User: How does this starting nanobody sit on its target, a putative transcriptional regulator?

Target: MIIKTKIKEYRAKTNMKQEELAALVGVRRETIGHLENGKYNPSLKLAFDIAKVFNTTVDDMFQIIDD

Nanobody: EVQLVESGGGLVQAGGFLRLSCELRGSTVSGYAMAWFRQAPGKEREFVAGMANITYYAEFVKGRFTISRDNAKSTVYLQMSSLKPEDTAIYFCARSNLPIPGLSSSYYAYWGRGTQVTVSS

Computed backbone of the complex, before any changes:
């Protein structure tokens, strides 16, 4: 199971750096980097917090891809 | 034309409080991110507090400041308490072009001229 994200896409729309998103949701910049690269499965709370920053839903922001 | 006018600054003793106001002329507050930044002499402008679909604060605020808004009056507020001499700066109000939070000064499109806050010991 792989979780793909639209985090990078949404950050680009607003010219937001990884470190800025990390500050908004209370994690390290590296955590955002790992999420964007599919190397980290977010907690439910983190997923909702990230979606809320961009005024979207968890289902829009994160997609599960079966292998 | 969009104009932002800050007020409410002044001289206050350490431990005191102030409420800053930012009136938007030619614009609504709703639908945008609003923020307060500050600039002390010899320092770069730094983020203080912001409001969009969430509220967010710089770490140094530590619960001492509260950002709020009154959509009907097109006004944003910064309620400041437990003020310290380190809070002495010119405080600027800013508005984004997007309804998304932002921490960088370059993200914000419209700026007021600022209001001076001086905290004496």
């Amino acid at each position: 199971m792989i979780i793909k994200t639209k985090i990078k896409e949404y950050r680009a729309k607003t010219n937001m750096k990884q470190e800025e998103l990390a500050a908004l949701v209370g994690v390290r910049r590296e955590t955002i980097g790992h999420l964007e690269n599919g190397k980290y499965n977010p907690s439910l709370k983190l997923a909702f917090d990230i979606a809320k920053v961009f005024n979207t839903t968890v289902d829009d922001m994160f997609q599960i891809i079966d292998d | 034309e969009v104009q932002l006018v800050e007020s409410g600054g002044g001289l206050v003793q350490a431990g005191g409080f102030l409420r800053l106001s930012c009136e938007l002329r030619g614009s609504t507050v709703s639908g945008y991110a609003m923020a307060w930044f500050r600039q002390a002499p010899g320092k770069e402008r730094e983020f203080v507090a912001g409001m969009a679909n969430i509220t967010y604060y710089a770490e140094f605020v530590k619960g001492r400041f509260t950002i709020s808004r009154d959509n009907a009056k097109s006004t944003v507020y910064l309620q400041m308490s437990s003020l310290k001499p380190e809070d002495t700066a010119i405080y600027f109000c800013a508005r984004s072009n997007l309804p998304i939070p932002g921490l960088s000064s370059s993200y914000y499109a419209y700026w007021g001229r600022g209001t001076q806050v001086t905290v004496s010991s």

Advisor: It rests on a largely helical patch. With each chain numbered sequentially, CDR2's Asn53 hydrogen-bonds to the backbone of target Lys52, Ile54 lies against that lysine, and Tyr56 touches target Leu24. In CDR3, Leu98, Ile100, Pro101 and Leu103 together cover the target's Thr14, Glu20, Leu24, Val53 and Phe54. All structures and outcomes here are model predictions, plausible but untested by experiment.

Each round swaps nanobody residues in the template, the best design so far.

User: If G102R is made, is the predicted binding stronger or weaker?

Advisor: Much stronger, so this becomes the template. Gly102 has no steady contact, whereas arginine forms a salt bridge with target Glu20, lies against Met16 and hydrogen-bonds to the backbone of Thr14 and Asn15. Its reach and positive charge seem well matched to this site. CDR2 also shifts, with Ile54 gaining target Leu24 and Val53.

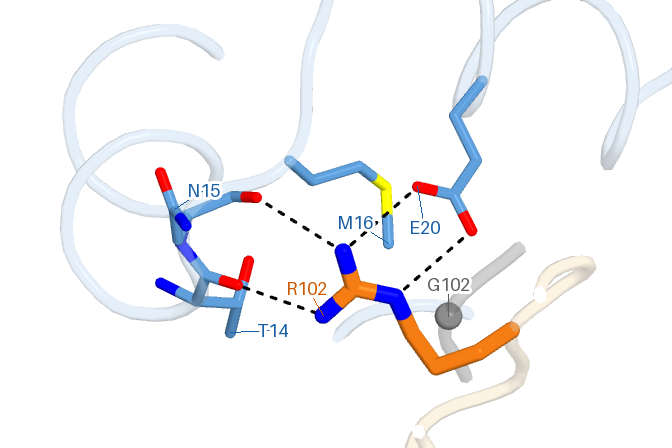
G102R beside Thr14, Asn15, Met16 and Glu20, with the old side chain gray, the new one orange and target residues blue. Dashes in these pictures mark polar contacts in a single prediction; some don't hold up in repeat predictions, and the text doesn't count them.

User: Verdict on P101Y with L103R?

Advisor: Highly detrimental in the model, which cannot place the variant reliably. The template's Pro101 and Leu103 both cover target Leu24, so added bulk and charge may spoil a snug, nonpolar fit.

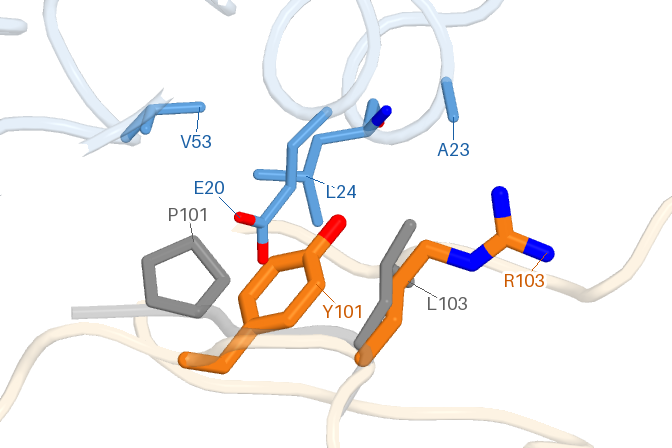
P101Y and L103R overlaid on the template's pose, near target Glu20, Leu24 and Val53.

User: Could I100A with P101L weaken the predicted interaction?

Advisor: Yes, severely, and no dependable pose emerges. Alanine may be too short to replace Ile100 against target Phe54, while leucine removes the proline ring that restrains the loop.

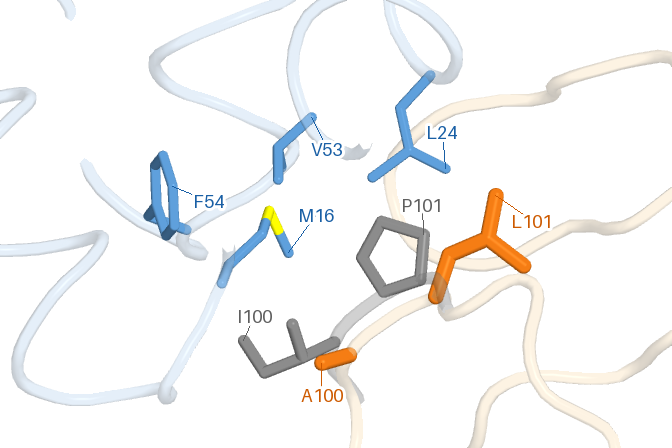
I100A and P101L overlaid on the template's pose, near target Leu24, Val53 and Phe54.

User: Is I100E with P101L predicted to be stronger than the template?

Advisor: No, far weaker, again with an uncertain pose. Glutamate would put a charge against the target's nonpolar Phe54, though its effect cannot be separated from losing the proline.

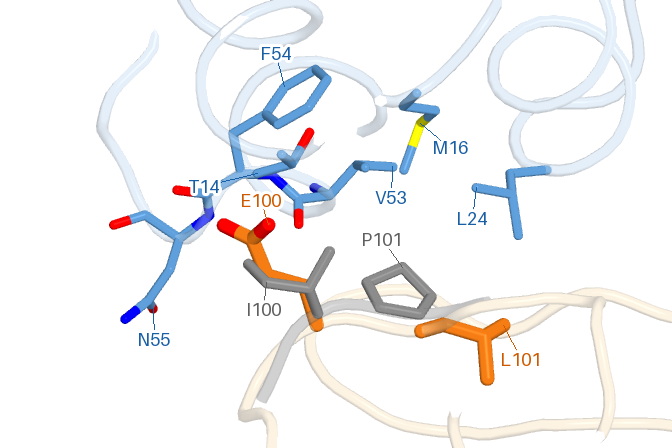
I100E and P101L overlaid on the template's pose, near target Leu24, Val53 and Phe54.

User: Is the variant with N97D and L98T expected to bind more tightly?

Advisor: Yes, and both swaps join the template. Neither CDR3 position holds a steady contact in the preceding template or this variant, so contacts do not explain the gain.

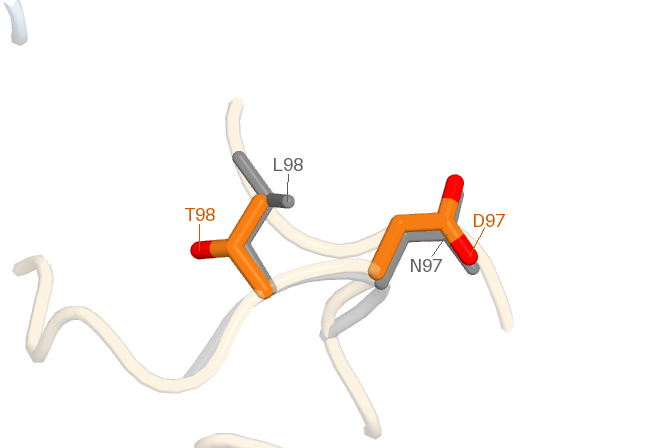
N97D and L98T, with no target residue close enough to draw.

User: With P99N and P101L, would you predict a stronger or weaker binder?

Advisor: Much weaker. Asn99 touches target Asn55 just as proline does. Leu101 keeps target Leu24 but loses Val53, although the nanobody's Tyr56 picks up Ala23. Removing two prolines may also loosen CDR3.

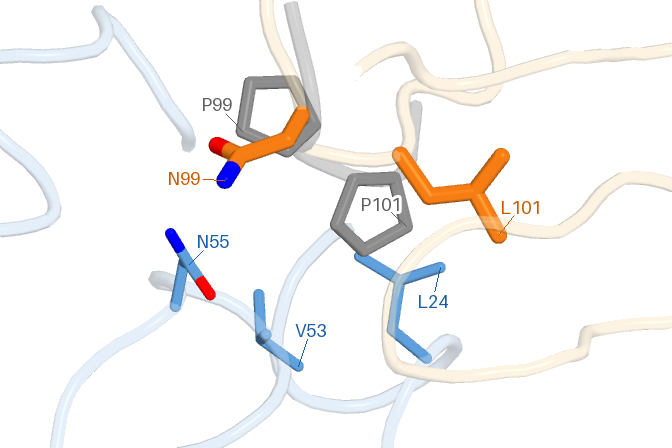
P99N and P101L beside target Leu24, Val53 and Asn55.

User: How does the model judge V29L?

Advisor: Neutral, so the template keeps valine. Neither side chain at this CDR1 position makes lasting contact with the target.

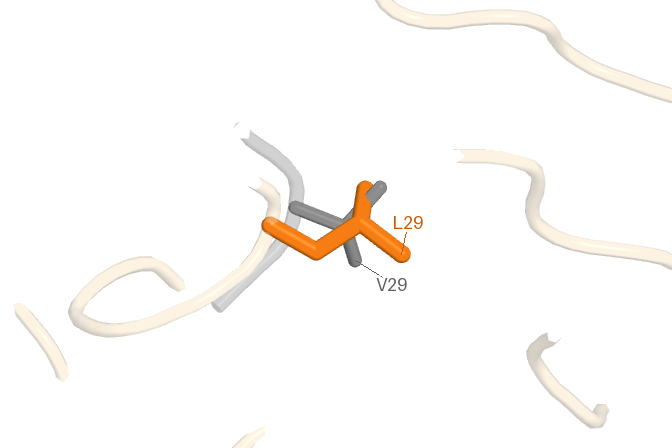
V29L, with no target residue close enough to draw.

User: Might I54G with Y56W weaken the modelled interaction?

Advisor: Yes, greatly. Glycine gives up Ile54's contacts with target Leu24, Lys52 and Val53. Trp56 reaches all three, but the nanobody's Asn53 loses target Lys52 and Asn55, and Pro101 loses Leu24. Covering the same surface from another position apparently unsettles the neighbours.

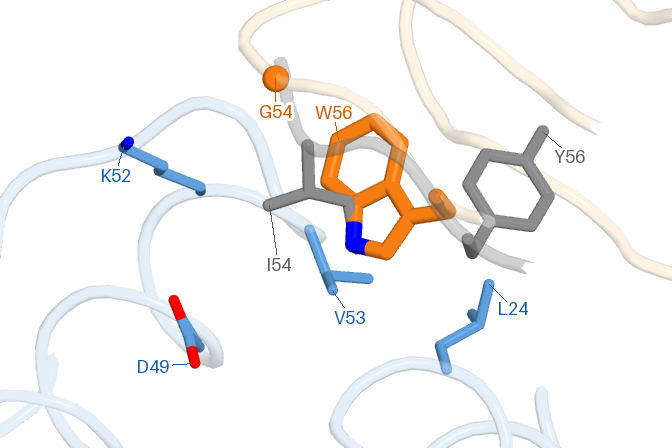
I54G and Y56W beside target Leu24, Lys52 and Val53.

User: Does P99I with R102S beat the template in predicted strength?

Advisor: No, it is weaker. Ile99 preserves the contact with target Asn55. Ser102 hydrogen-bonds to target Glu20 but lacks arginine's salt bridge, backbone bonds and Met16 contact, making it the likelier cause.

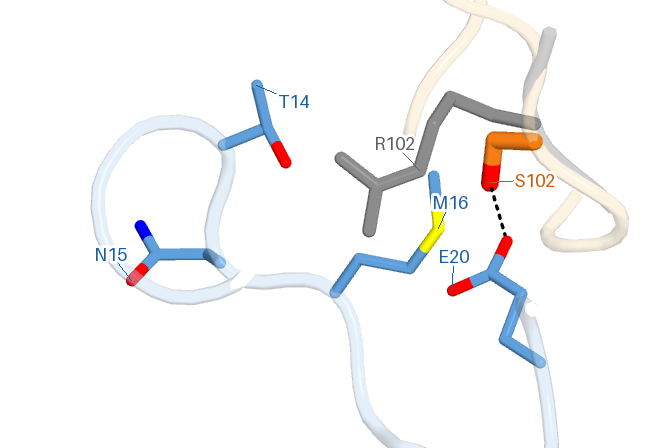
R102S beside target Thr14, Asn15, Met16 and Glu20.

User: Should we expect tighter binding from T98L with P101L?

Advisor: No, predicted binding is weaker. Position 98 has no steady contact either way, and Leu101 again misses target Val53. New contacts from Tyr56 to target Ala23 and Tyr107 to target Asn15 seem insufficient to compensate.

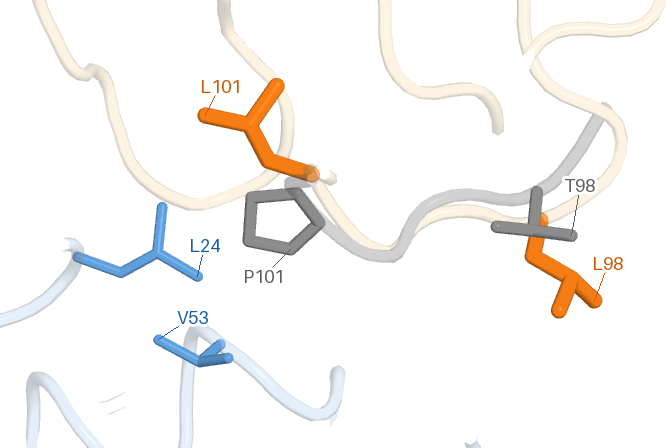
T98L and P101L, shown with target Leu24 and Val53.

User: If P99I and S106G are made together, is the prediction stronger or weaker?

Advisor: Stronger, and both enter the template. Isoleucine rests on target Asn55 as proline does, and position 106 has no steady contact before or after. The contacts leave the gain unexplained, and neither swap can take sole credit.

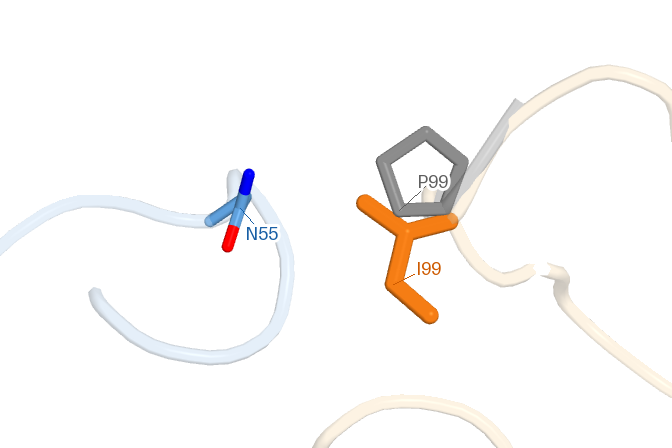
P99I beside target Asn55.

User: Verdict on I100L with L103H?

Advisor: Predicted to be very detrimental. Leu100 keeps target Thr14 and Phe54 and adds Met16. His103 retains target Leu24 and trades packing against Glu20 for another hydrogen bond to it. The contacts offer no clear explanation, though side-chain shape or a partly buried polar ring may matter.

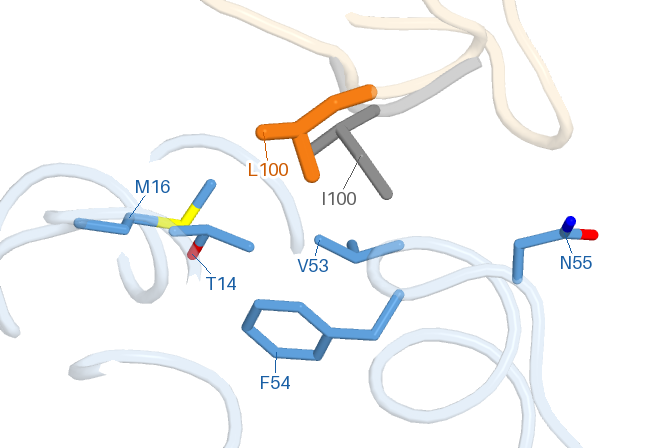
I100L beside target Thr14, Met16 and Phe54.

User: Could L103N alone weaken the predicted interaction?

Advisor: Yes, sharply. Asn103 keeps the backbone hydrogen bond and packing with target Glu20 but loses Leu24. This lone swap suggests that leucine's nonpolar contact there matters.

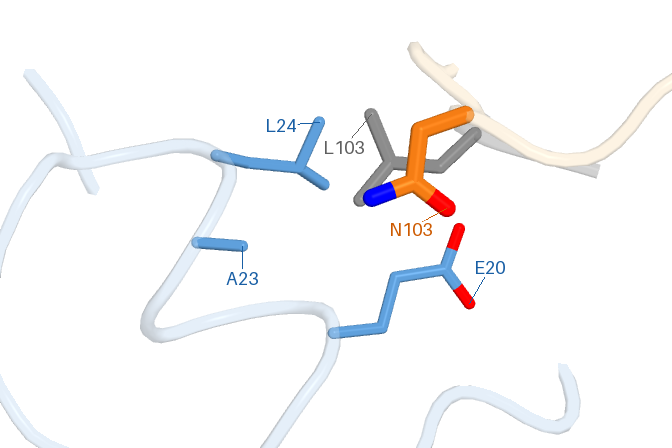
L103N beside target Glu20, Ala23 and Leu24.

User: Is P101W a stronger binder than the template in the model?

Advisor: No, far weaker, with no trustworthy pose. Pro101 fits against target Leu24 and Val53. Tryptophan is probably too large there, and cannot restrain the backbone as proline does.

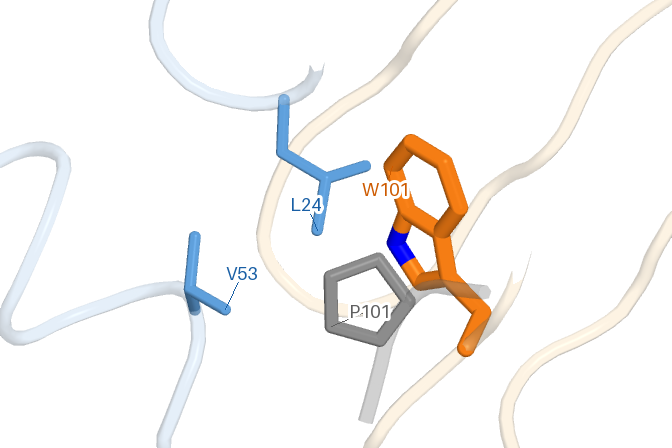
P101W beside target Leu24 and Val53.

User: Is N53T predicted to bind more tightly?

Advisor: No, more weakly. Threonine keeps the hydrogen bond to the target's Lys52 backbone and adds one to Val53's, while the nanobody's Tyr107 gains target Asn15. But it stops packing on Lys52 and touches Asn55 without bonding to it. Asparagine's longer amide seems to span this site better.

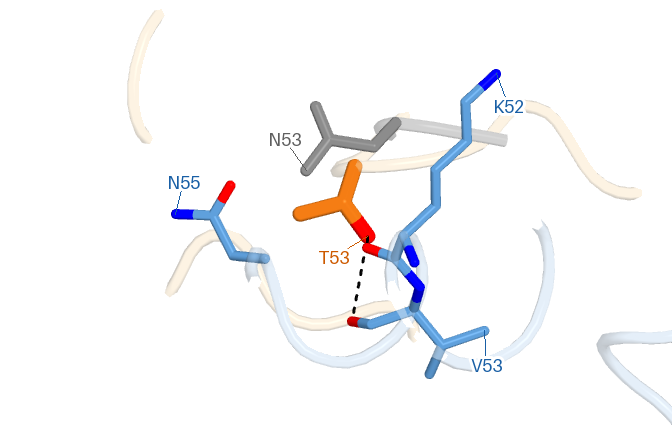
N53T beside target Lys52, Val53 and Asn55.

User: Would you predict a stronger or weaker binder with R102L?

Advisor: Much weaker, and its placement is uncertain. Leucine can neither pair with target Glu20 nor donate side-chain hydrogen bonds to the Thr14 and Asn15 backbone. Nonpolar bulk appears to be no substitute for arginine.

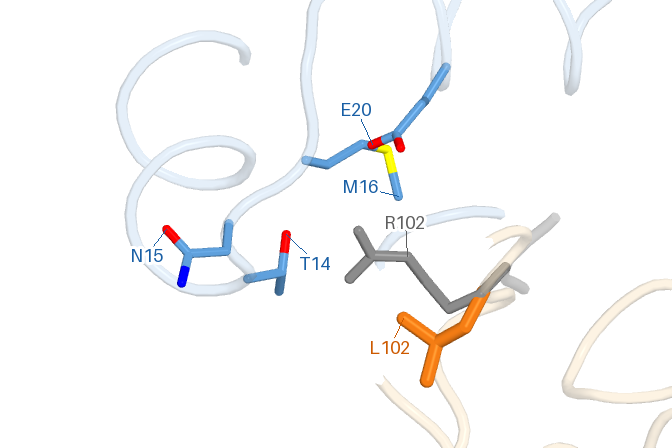
R102L beside target Thr14, Asn15, Met16 and Glu20.

User: What is the computed verdict on N53D with P101L?

Advisor: Strongly detrimental. Asp53 only grazes target Lys52 and Asn55, perhaps because it lacks asparagine's hydrogen-bond donor. Leu101 again loses target Val53, and Ile100 slips off Thr14, though Tyr56 gains Ala23.

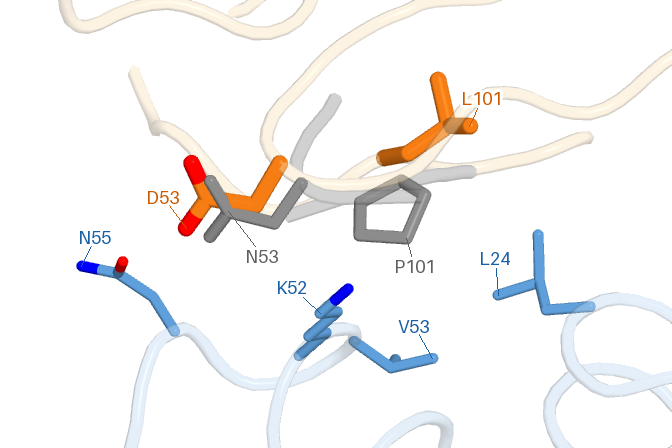
N53D and P101L beside target Leu24, Lys52, Val53 and Asn55.

User: Could N53W with P101Y weaken modelled binding?

Advisor: Yes, drastically, leaving no reliable pose. Large rings replace both the amide bonded to target Lys52 and Asn55 and the proline against Leu24 and Val53. Either could crowd the interface.

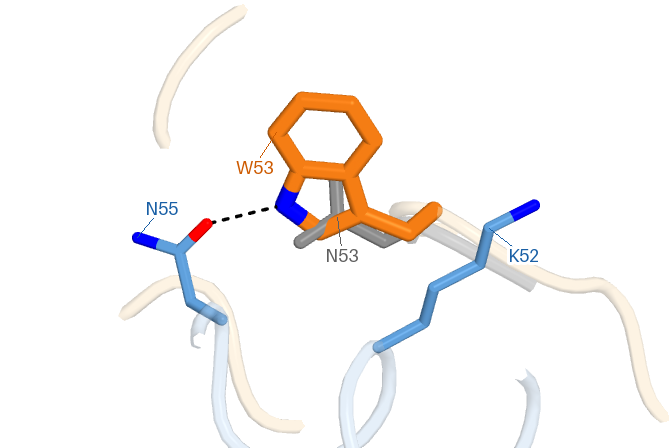
N53W beside target Lys52 and Asn55.

User: Is P101T with R102V expected to be stronger than the template?

Advisor: No, far weaker, and the model cannot settle on a pose. Threonine brings a hydroxyl to proline's nonpolar site, while valine cannot reproduce arginine's bonds to target Thr14, Asn15 and Glu20.

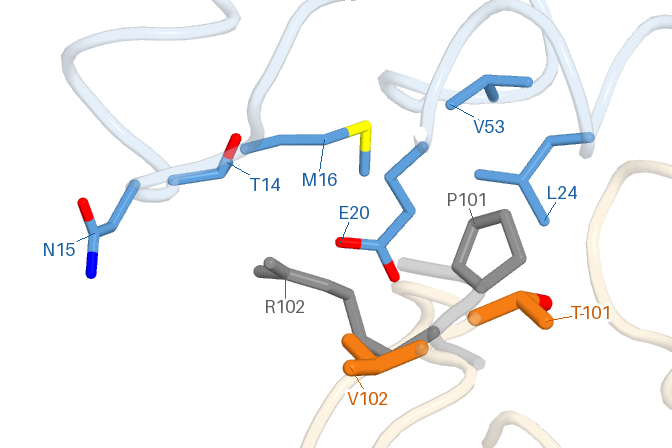
P101T and R102V overlaid on the template's pose, near target Thr14, Asn15, Glu20, Leu24 and Val53.

User: Which design comes out best overall?

Advisor: The one carrying N97D, L98T, P99I, G102R and S106G. It has a confidently modelled interface and is predicted to bind far better than the start.

Final design: EVQLVESGGGLVQAGGFLRLSCELRGSTVSGYAMAWFRQAPGKEREFVAGMANITYYAEFVKGRFTISRDNAKSTVYLQMSSLKPEDTAIYFCARSDTIIPRLSSGYYAYWGRGTQVTVSS

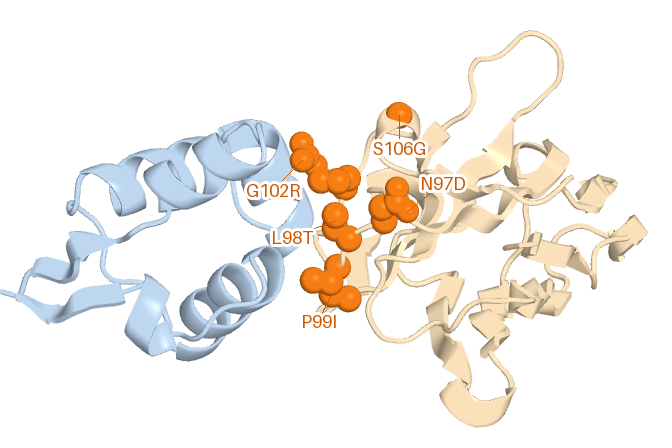
The final complex, with the target pale blue, the nanobody pale orange and side chains that differ from the start as orange spheres.

User: So what does this target want from a binder?

Advisor: The predictions favor a close nonpolar fit flanked by polar anchors. Arg102 supplies a long, positive side chain that reaches target Glu20 and the Thr14 and Asn15 backbone. Asn53 supplies a small amide for target Lys52 and Asn55. Between them, Ile54, Tyr56, compact Pro101 and Leu103 cover target Leu24, with Ile54 and Pro101 also on Val53. Ile100 meets target Thr14 and Phe54, and Ile99 rests on Asn55, though the evidence for positions 54, 56, 99 and 100 comes only from paired swaps.

The predictions argue against replacing Arg102 or Asn53, putting a polar residue at 103, or giving up Pro101, particularly for a large ring. Positions 97, 98 and 106 appear more open to change, but extra contacts alone do not signal a better design.